# Editing a minibinder against a tail assembly chaperone

The target is a tail assembly chaperone: MASFSLDDIRAAAERKYGSTDIEFGGETVRLLNPLRLSKARRDELLAIQDQLGKDEADQAAVMAEAIRCVAESAGAAEKLLKEVGDDLAILAEIFGHYGSSTQAGEASASQG

The starting minibinder is: NNSGEAKEARKEFLKLMKKLLKAYRKALEEGSPNMDFDFDEVRKLPGKYAAQVALQYFFFFVTLQLKFN

The predicted pose of the binder on its target:
Amino acid sequence: MASFSLDDIRAAAERKYGSTDIEFGGETVRLLNPLRLSKARRDELLAIQDQLGKDEADQAAVMAEAIRCVAESAGAAEKLLKEVGDDLAILAEIFGHYGSSTQAGEASASQG
Amino acid sequence: NNSGEAKEARKEFLKLMKKLLKAYRKALEEGSPNMDFDFDEVRKLPGKYAAQVALQYFFFFVTLQLKFN
């Protein structure tokens, strides 16, 4: 077995833990697989999850913060979030696609 | 003062939340990174209910991925 370059290893990780890509205005917003997130981003998600137990949670704001946590580029995420605003239906669809796309990388042939 | 449509939407929301919780508990029990939950059912809800289910779905999904994948 020949040794692998770091680029080869990155390519293998991208195939297995691919991002969810959202096309917007000629840009692509990449939402990273949870296993590709930094520890800081994972810690932020846990903190956001804790806020869900509070009665005063603003759904759109919480969803936007979650998207920022999983986005590869903060700048691209902010542009997407500006366009979507408080549209809860669109925000919900983003989460649906995120879960579906992440699982599809492992079981793309599933009828499920 | 409630409309029939609003009551029906709340019933469907609660039904889907129960399904989601059951799928999450089953995945935890099995040590599975994936839930047996059909997100297409969420798309039938009004936006505010869909958002509530989607947000819980997101955090359950992230949790399972990090624990078991």
């Amino acid at each position: 077995m020949a040794s692998f370059s770091l680029d080869d290893i990155r390519a293998a990780a991208e195939r297995k833990y691919g991002s969810t890509d959202i096309e917007f205005g000629g840009e692509t917003v990449r939402l990273l697989n949870p296993l590709r997130l930094s520890k800081a981003r994972r810690d932020e998600l846990l903190a956001i999850q804790d806020q869900l137990g509070k009665d005063e949670a603003d759904q759109a704001a919480v969803m936007a913060e979650a998207i920022r946590c999983v986005a590869e580029s903060a700048g691209a995420a902010e542009k997407l979030l500006k366009e979507v605003g408080d549209d809860l239906a669109i925000l919900a669809e983003i989460f649906g696609h995120y879960g579906s796309s992440t699982q599809a990388g492992e079981a793309s042939a599933s009828q499920g | 003062n409630n409309s029939g449509e609003a009551k029906e939407a709340r019933k469907e929301f609660l039904k889907l939340m129960k399904k989601l919780l059951k799928a999450y508990r089953k995945a935890l029990e099995e040590g599975s990174p994936n839930m047996d939950f059909d997100f297409d059912e969420v798309r039938k809800l009004p936006g505010k209910y869909a958002a509530q289910v989607a947000l819980q779905y997101f955090f359950f999904f992230v949790t399972l991925q990090l624990k078991f994948n």

All structures and changes in binding described here come from computation, not measurement.

## Trial 1: Gln56→His/Thr63→Asn

Q: What does Gln56→His/Thr63→Asn do in the binder's third helix?

A: Predicted affinity increases, and this design becomes the reference, the base for further edits. Neither old residue has a steady partner. His56 now rests against target Leu52, while Asn63 grazes target Leu46 and Gln49. The added contact may help, though neither edit can be credited alone.

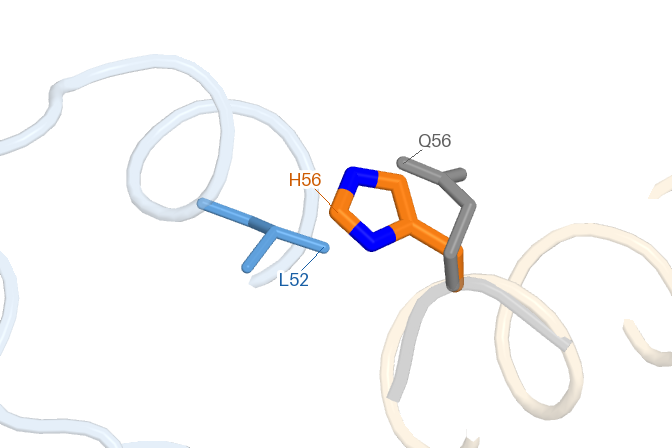
Gln56→His beside target Leu52, with the old side chain gray, the new one orange and the target blue. Here and below, any dashes link polar atoms that lie close in one sampled model; a bond that most other predictions lack is treated as absent in the text.

## Trial 2: His56→Leu/Asn63→Thr/Asn69→Val

Q: How does His56→Leu/Asn63→Thr/Asn69→Val compare?

A: Predicted affinity decreases, so the reference stays. At the binder's tip, Val69 keeps the contact with target Leu35 and adds Tyr17. However, Leu56 and Thr63 give up the contacts just gained, which may outweigh that addition.

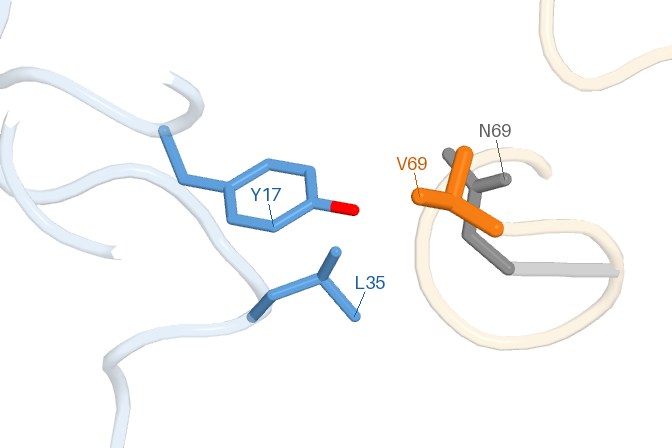
Asn69→Val with target Tyr17 and Leu35.

## Trial 3: Phe61→Tyr

Q: What comes of adding a hydroxyl through Phe61→Tyr?

A: Predicted affinity is essentially unchanged, and Phe61 stays. Both rings meet target Pro34, Tyr98 and Gly99. Tyrosine loses target Thr102, and binder Tyr57 loses its hydrogen bond to the backbone of target Ser100, apparently at little net cost.

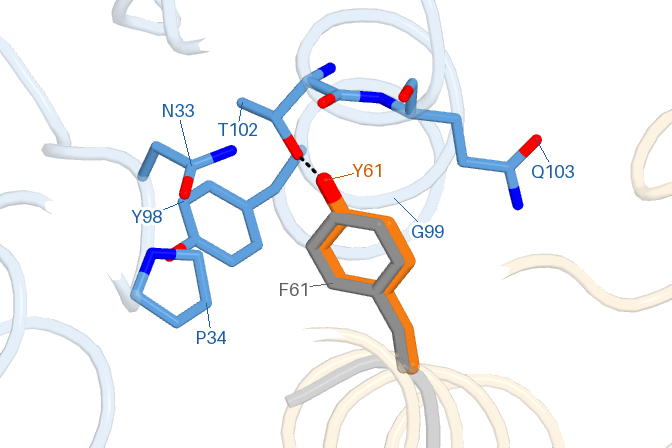
Phe61→Tyr among target Pro34, Tyr98, Gly99 and Thr102.

## Trial 4: Phe39→Ile

Q: What happens with Phe39→Ile in the binder's second helix?

A: The modelled interface deteriorates sharply, and the edit is dropped. Phe39 lies against target Ala92 and Gly96, small residues that plausibly offer a flat surface for a ring. The variant cannot be placed reliably, so its contacts offer no explanation.

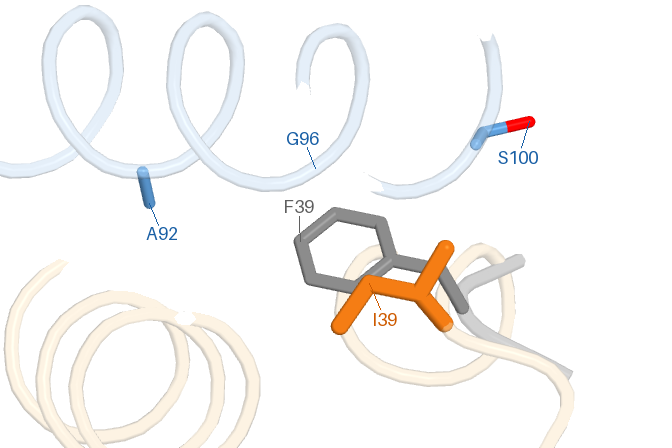
Phe39→Ile near target Ala92, Gly96 and Ser100.

## Trial 5: Met35→Glu/Arg43→Met/Tyr57→Phe

Q: Where does Met35→Glu/Arg43→Met/Tyr57→Phe lead?

A: Predicted affinity decreases greatly, and the reference holds. Met43 touches target Ala92 and Glu93 but cannot replace arginine's salt bridge to Glu93. Phe57 still covers target Gly96 and Gly99 but lacks tyrosine's hydrogen bonds to Ser100. Binder residue 35 only brushes target Gln103 either way. The lost polar interactions are likely causes, in unknown proportions.

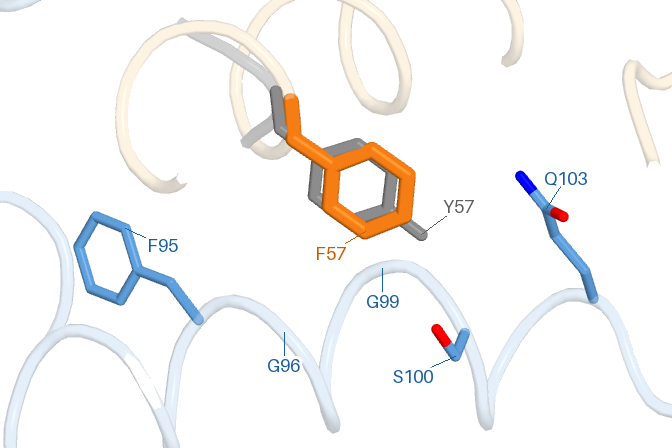
Tyr57→Phe with target Gly96, Gly99 and Ser100.

## Trial 6: Phe59→Tyr/Leu66→Arg

Q: How does the third helix respond to Phe59→Tyr/Leu66→Arg?

A: The modelled interface deteriorates severely, and neither edit is kept. Phe59 sits among target Leu45, Ile48, Gln49 and Leu52, while Leu66 meets target Pro34 and Arg42. The new arrangement is uncertain, but a hydroxyl in a mostly hydrophobic patch and a positive charge near target Arg42 could both be costly.

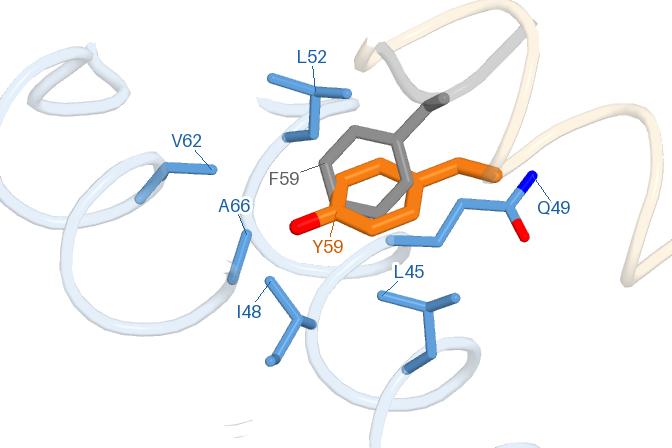
Phe59→Tyr among target Leu45, Ile48, Gln49 and Leu52.

## Trial 7: Tyr57→Ile/Phe58→Leu/Phe61→Leu

Q: What if three rings become aliphatic, with Tyr57→Ile/Phe58→Leu/Phe61→Leu?

A: Predicted affinity decreases steeply, leaving the reference in place. Phe58 normally nestles against target Leu45, Ala66, Phe95 and Tyr98, while the other two rings meet the surface around target Gly99. Lost packing and the missing Tyr57 hydroxyl may be responsible, but there is no dependable structure to check.

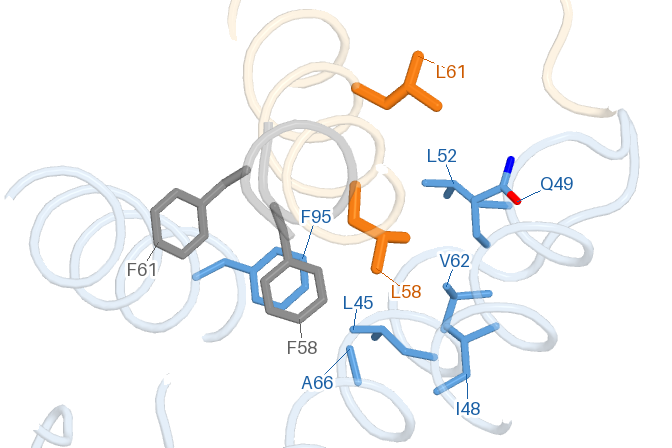
Phe58→Leu/Phe61→Leu with target residues including Leu45, Ala66 and Phe95.

## Trial 8: Asn34→His/Arg43→Glu

Q: What is the effect of Asn34→His/Arg43→Glu?

A: Predicted affinity decreases, and both edits are discarded. In the binder's loop, His34 keeps contact with target Gln103 and adds a hydrogen bond to Glu106, and further hydrogen bonds appear nearby. Glu43, however, replaces the salt bridge with a negative charge beside target Glu93. That repulsion probably outweighs the gains.

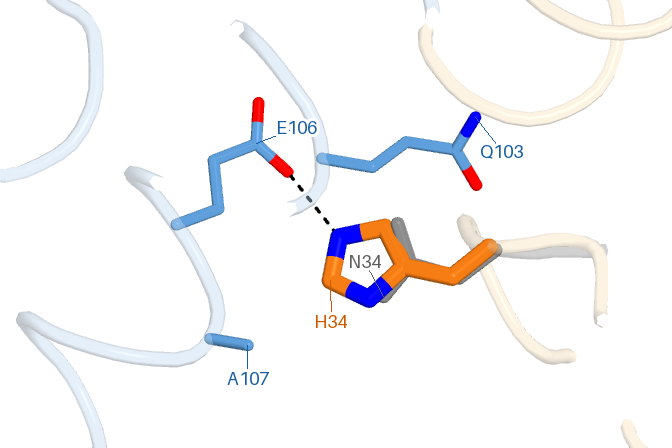
Asn34→His near target Gln103 and Glu106.

## Trial 9: Phe39→Met

Q: How does a flexible chain fare in Phe39→Met?

A: The modelled interface deteriorates markedly, so Phe39 remains. Methionine reaches target Gly96 but misses Ala92, and binder Val62 loses target Leu45. Together with the isoleucine result, this suggests that the ring's shape matters beyond its hydrophobicity.

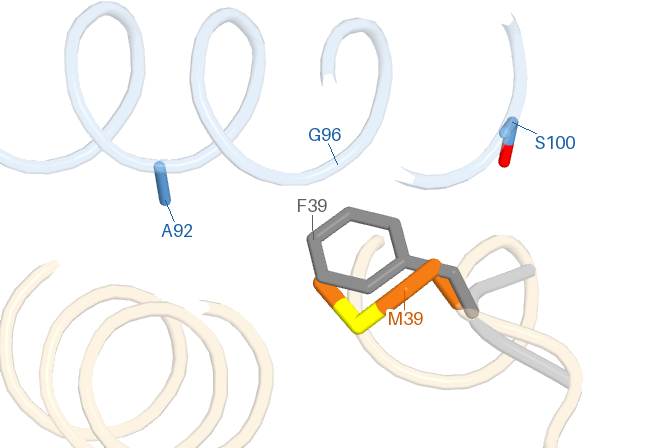
Phe39→Met beside target Ala92 and Gly96.

## Trial 10: Met35→Leu/Gly47→Ala/Gln52→Lys

Q: What follows from Met35→Leu/Gly47→Ala/Gln52→Lys?

A: The modelled interface improves, and all three edits enter the reference. Three marginal contacts become firmer: binder Leu35 makes a backbone hydrogen bond to target Gln103, Ala47 settles against target Ala89, and Lys52 lies along target Gln59. Alanine may also steady the third helix better than glycine. The individual contributions cannot be separated.

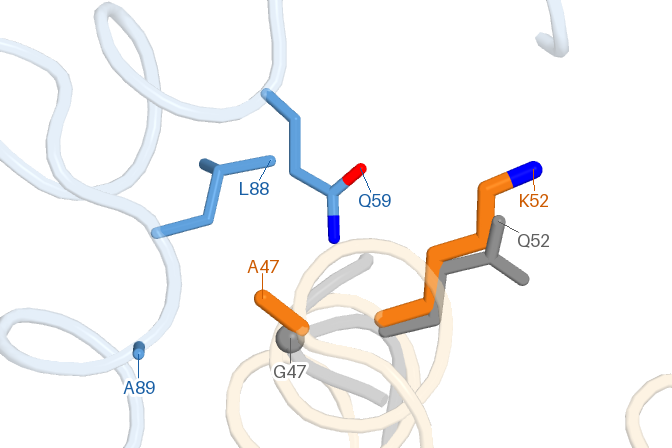
Gly47→Ala/Gln52→Lys with target Gln59, Leu88 and Ala89.

## Trial 11: Ala51→Leu

Q: What does the larger side chain of Ala51→Leu bring?

A: It brings a large decrease in predicted affinity, and Ala51 stays. Leucine still meets target Gln59, Met63 and Leu88, but the backbone hydrogen bond to Gln59 disappears and binder Leu55 loses target Phe95. The extra bulk may wedge the helix away.

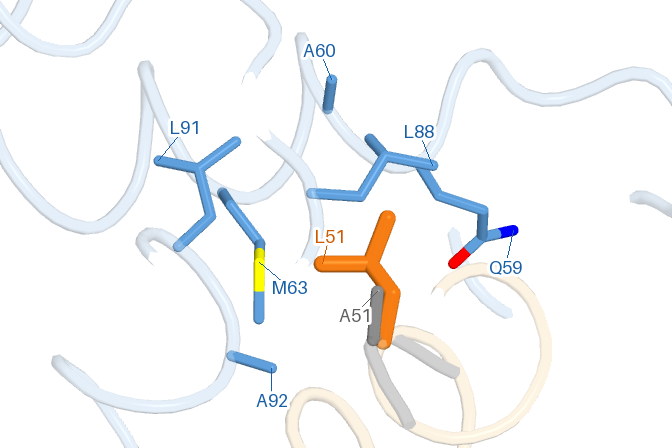
Ala51→Leu among target Gln59, Met63 and Leu88.

## Trial 12: Ala54→Tyr

Q: One helical turn along, what does Ala54→Tyr do?

A: The modelled interface deteriorates greatly, and the reference is unchanged. Ala54 sits against target Ala92, where a ring probably has too little room. This remains an inference, since the variant's placement is unresolved.

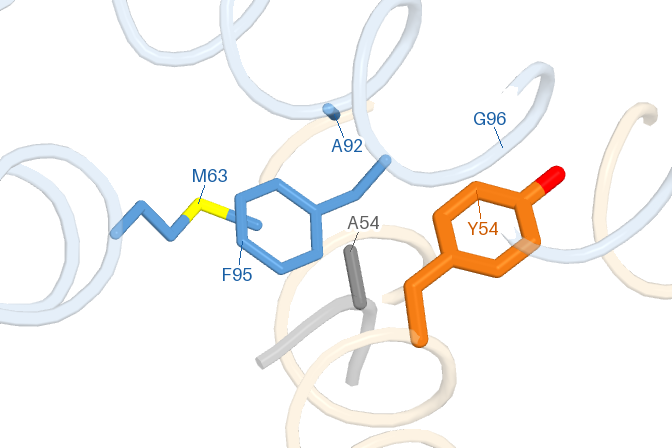
Ala54→Tyr near target Met63, Ala92 and Phe95.

## Trial 13: Phe61→Val

Q: What does the smaller side chain of Phe61→Val bring?

A: Predicted affinity increases, and Val61 joins the reference. It keeps target Gly99, Thr102 and Gln103 while releasing Pro34 and Tyr98. Binder Gln65 shifts from target Pro34 to Thr102. The helix may sit more comfortably, but the contacts alone do not explain the gain.

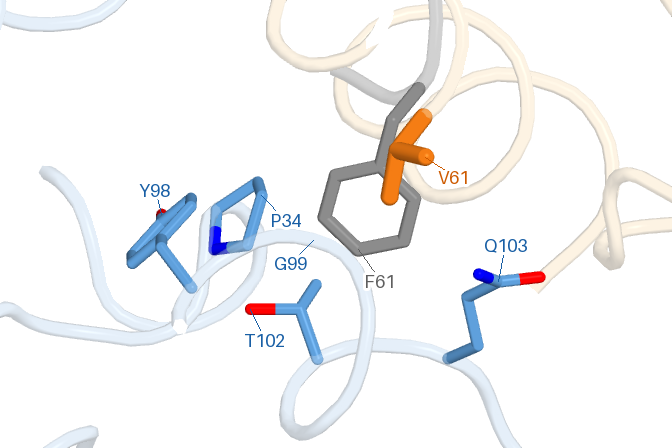
Phe61→Val with target Pro34, Tyr98, Gly99, Thr102 and Gln103.

## Trial 14: Phe39→Lys/Tyr57→Trp

Q: How does Phe39→Lys/Tyr57→Trp turn out?

A: Predicted affinity decreases sharply, so neither edit carries forward. Lys39 still touches target Gly96, but without a ring. Trp57 covers target Gly96 and Gly99 yet loses the hydrogen bonds to Gln103 and the Ser100 backbone. Either change could account for the drop.

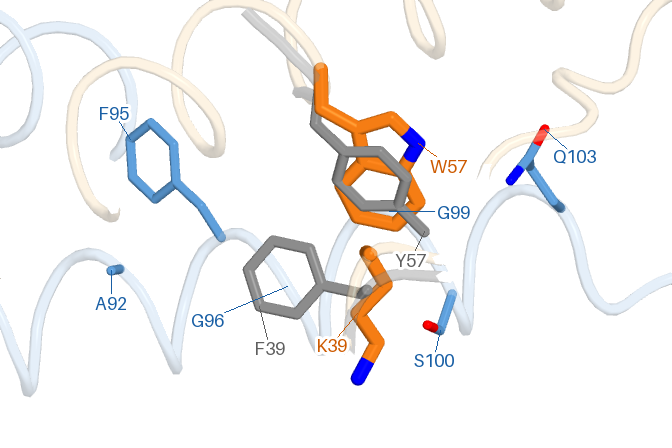
Phe39→Lys/Tyr57→Trp around target Gly96, Gly99, Ser100 and Gln103.

## Trial 15: Val61→Phe/Asn63→Lys

Q: What results from Val61→Phe/Asn63→Lys?

A: The modelled interface deteriorates heavily, and the reference stands. Phe61 regains target Pro34 and Tyr98, and Lys63 leans on target Gln49, which asparagine only skims. Undoing the valine edit probably explains part of the loss, and its size suggests that lysine adds a cost despite the closer contact.

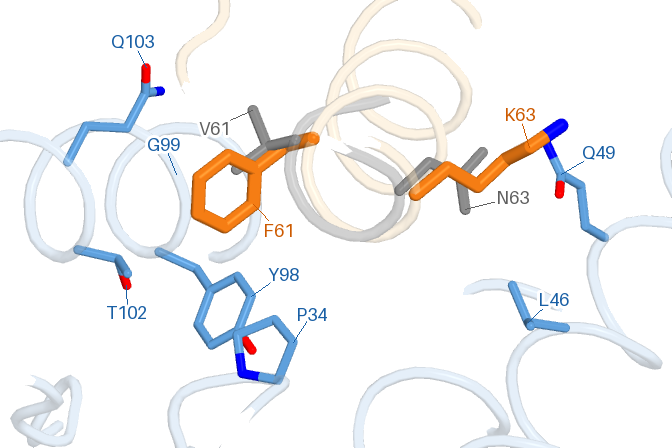
Val61→Phe/Asn63→Lys with target Pro34, Gln49 and Tyr98.

## Trial 16: Phe58→Thr/Gln65→Glu/Leu66→Asn

Q: What happens under Phe58→Thr/Gln65→Glu/Leu66→Asn?

A: Predicted affinity decreases greatly, and the edits are set aside. Smaller polar residues replace Phe58 in its hydrophobic pocket and Leu66 beside target Pro34 and Arg42, while Gln65, next to target Thr102, becomes charged. Lost hydrophobic packing is a plausible cause, although no trustworthy arrangement emerges.

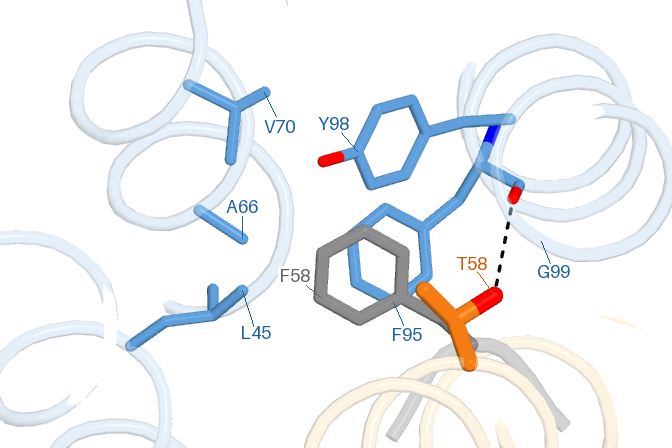
Phe58→Thr among target Leu45, Ala66, Phe95 and Tyr98.

## The final design

The best design comes from trial 13 and carries Met35→Leu/Gly47→Ala/Gln52→Lys/Gln56→His/Phe61→Val/Thr63→Asn. Its predicted affinity is far higher than the starting design's, and its interface is modelled with confidence.

Its sequence is: NNSGEAKEARKEFLKLMKKLLKAYRKALEEGSPNLDFDFDEVRKLPAKYAAKVALHYFFFVVNLQLKFN

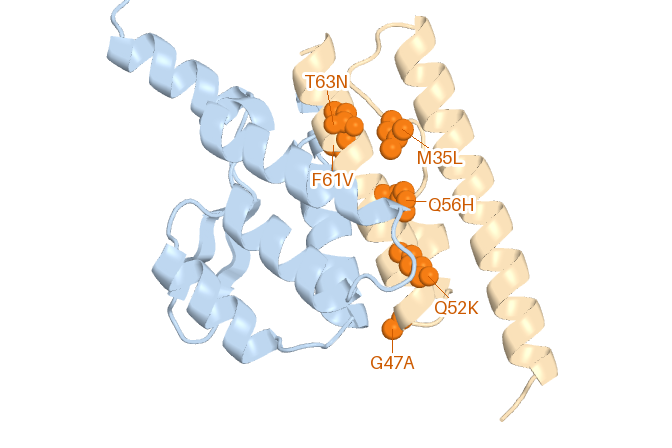
The final complex, with the target pale blue, the binder pale orange and side chains that differ from the start as orange spheres.

## What this target wants from a binder

The predictions favor a hydrophobic face on the binder's third helix. Leu55, Phe58 and Phe59 cover the patch around target Leu45, Leu52 and Phe95, and binder Val62 and Leu66 extend it to target Pro34. Polar replacements on this face fare poorly, though they are tried only in combinations.

Size preferences vary by position. The modelled binder does best with alanine at 51 and 54, phenylalanine at 39, and valine rather than a ring at 61. Grouped edits also support keeping Arg43 for its salt bridge to target Glu93, and Tyr57 for its hydrogen bonds to target Ser100 and Gln103. Binder His56 with Asn63, and Leu35 with Ala47 and Lys52, are favored as sets.

The predictions argue against bulk at binder positions 51 and 54, losing the ring at 39 and, less directly, a negative charge at 43 or lysine at 63. Extra contacts alone do not guarantee higher predicted affinity.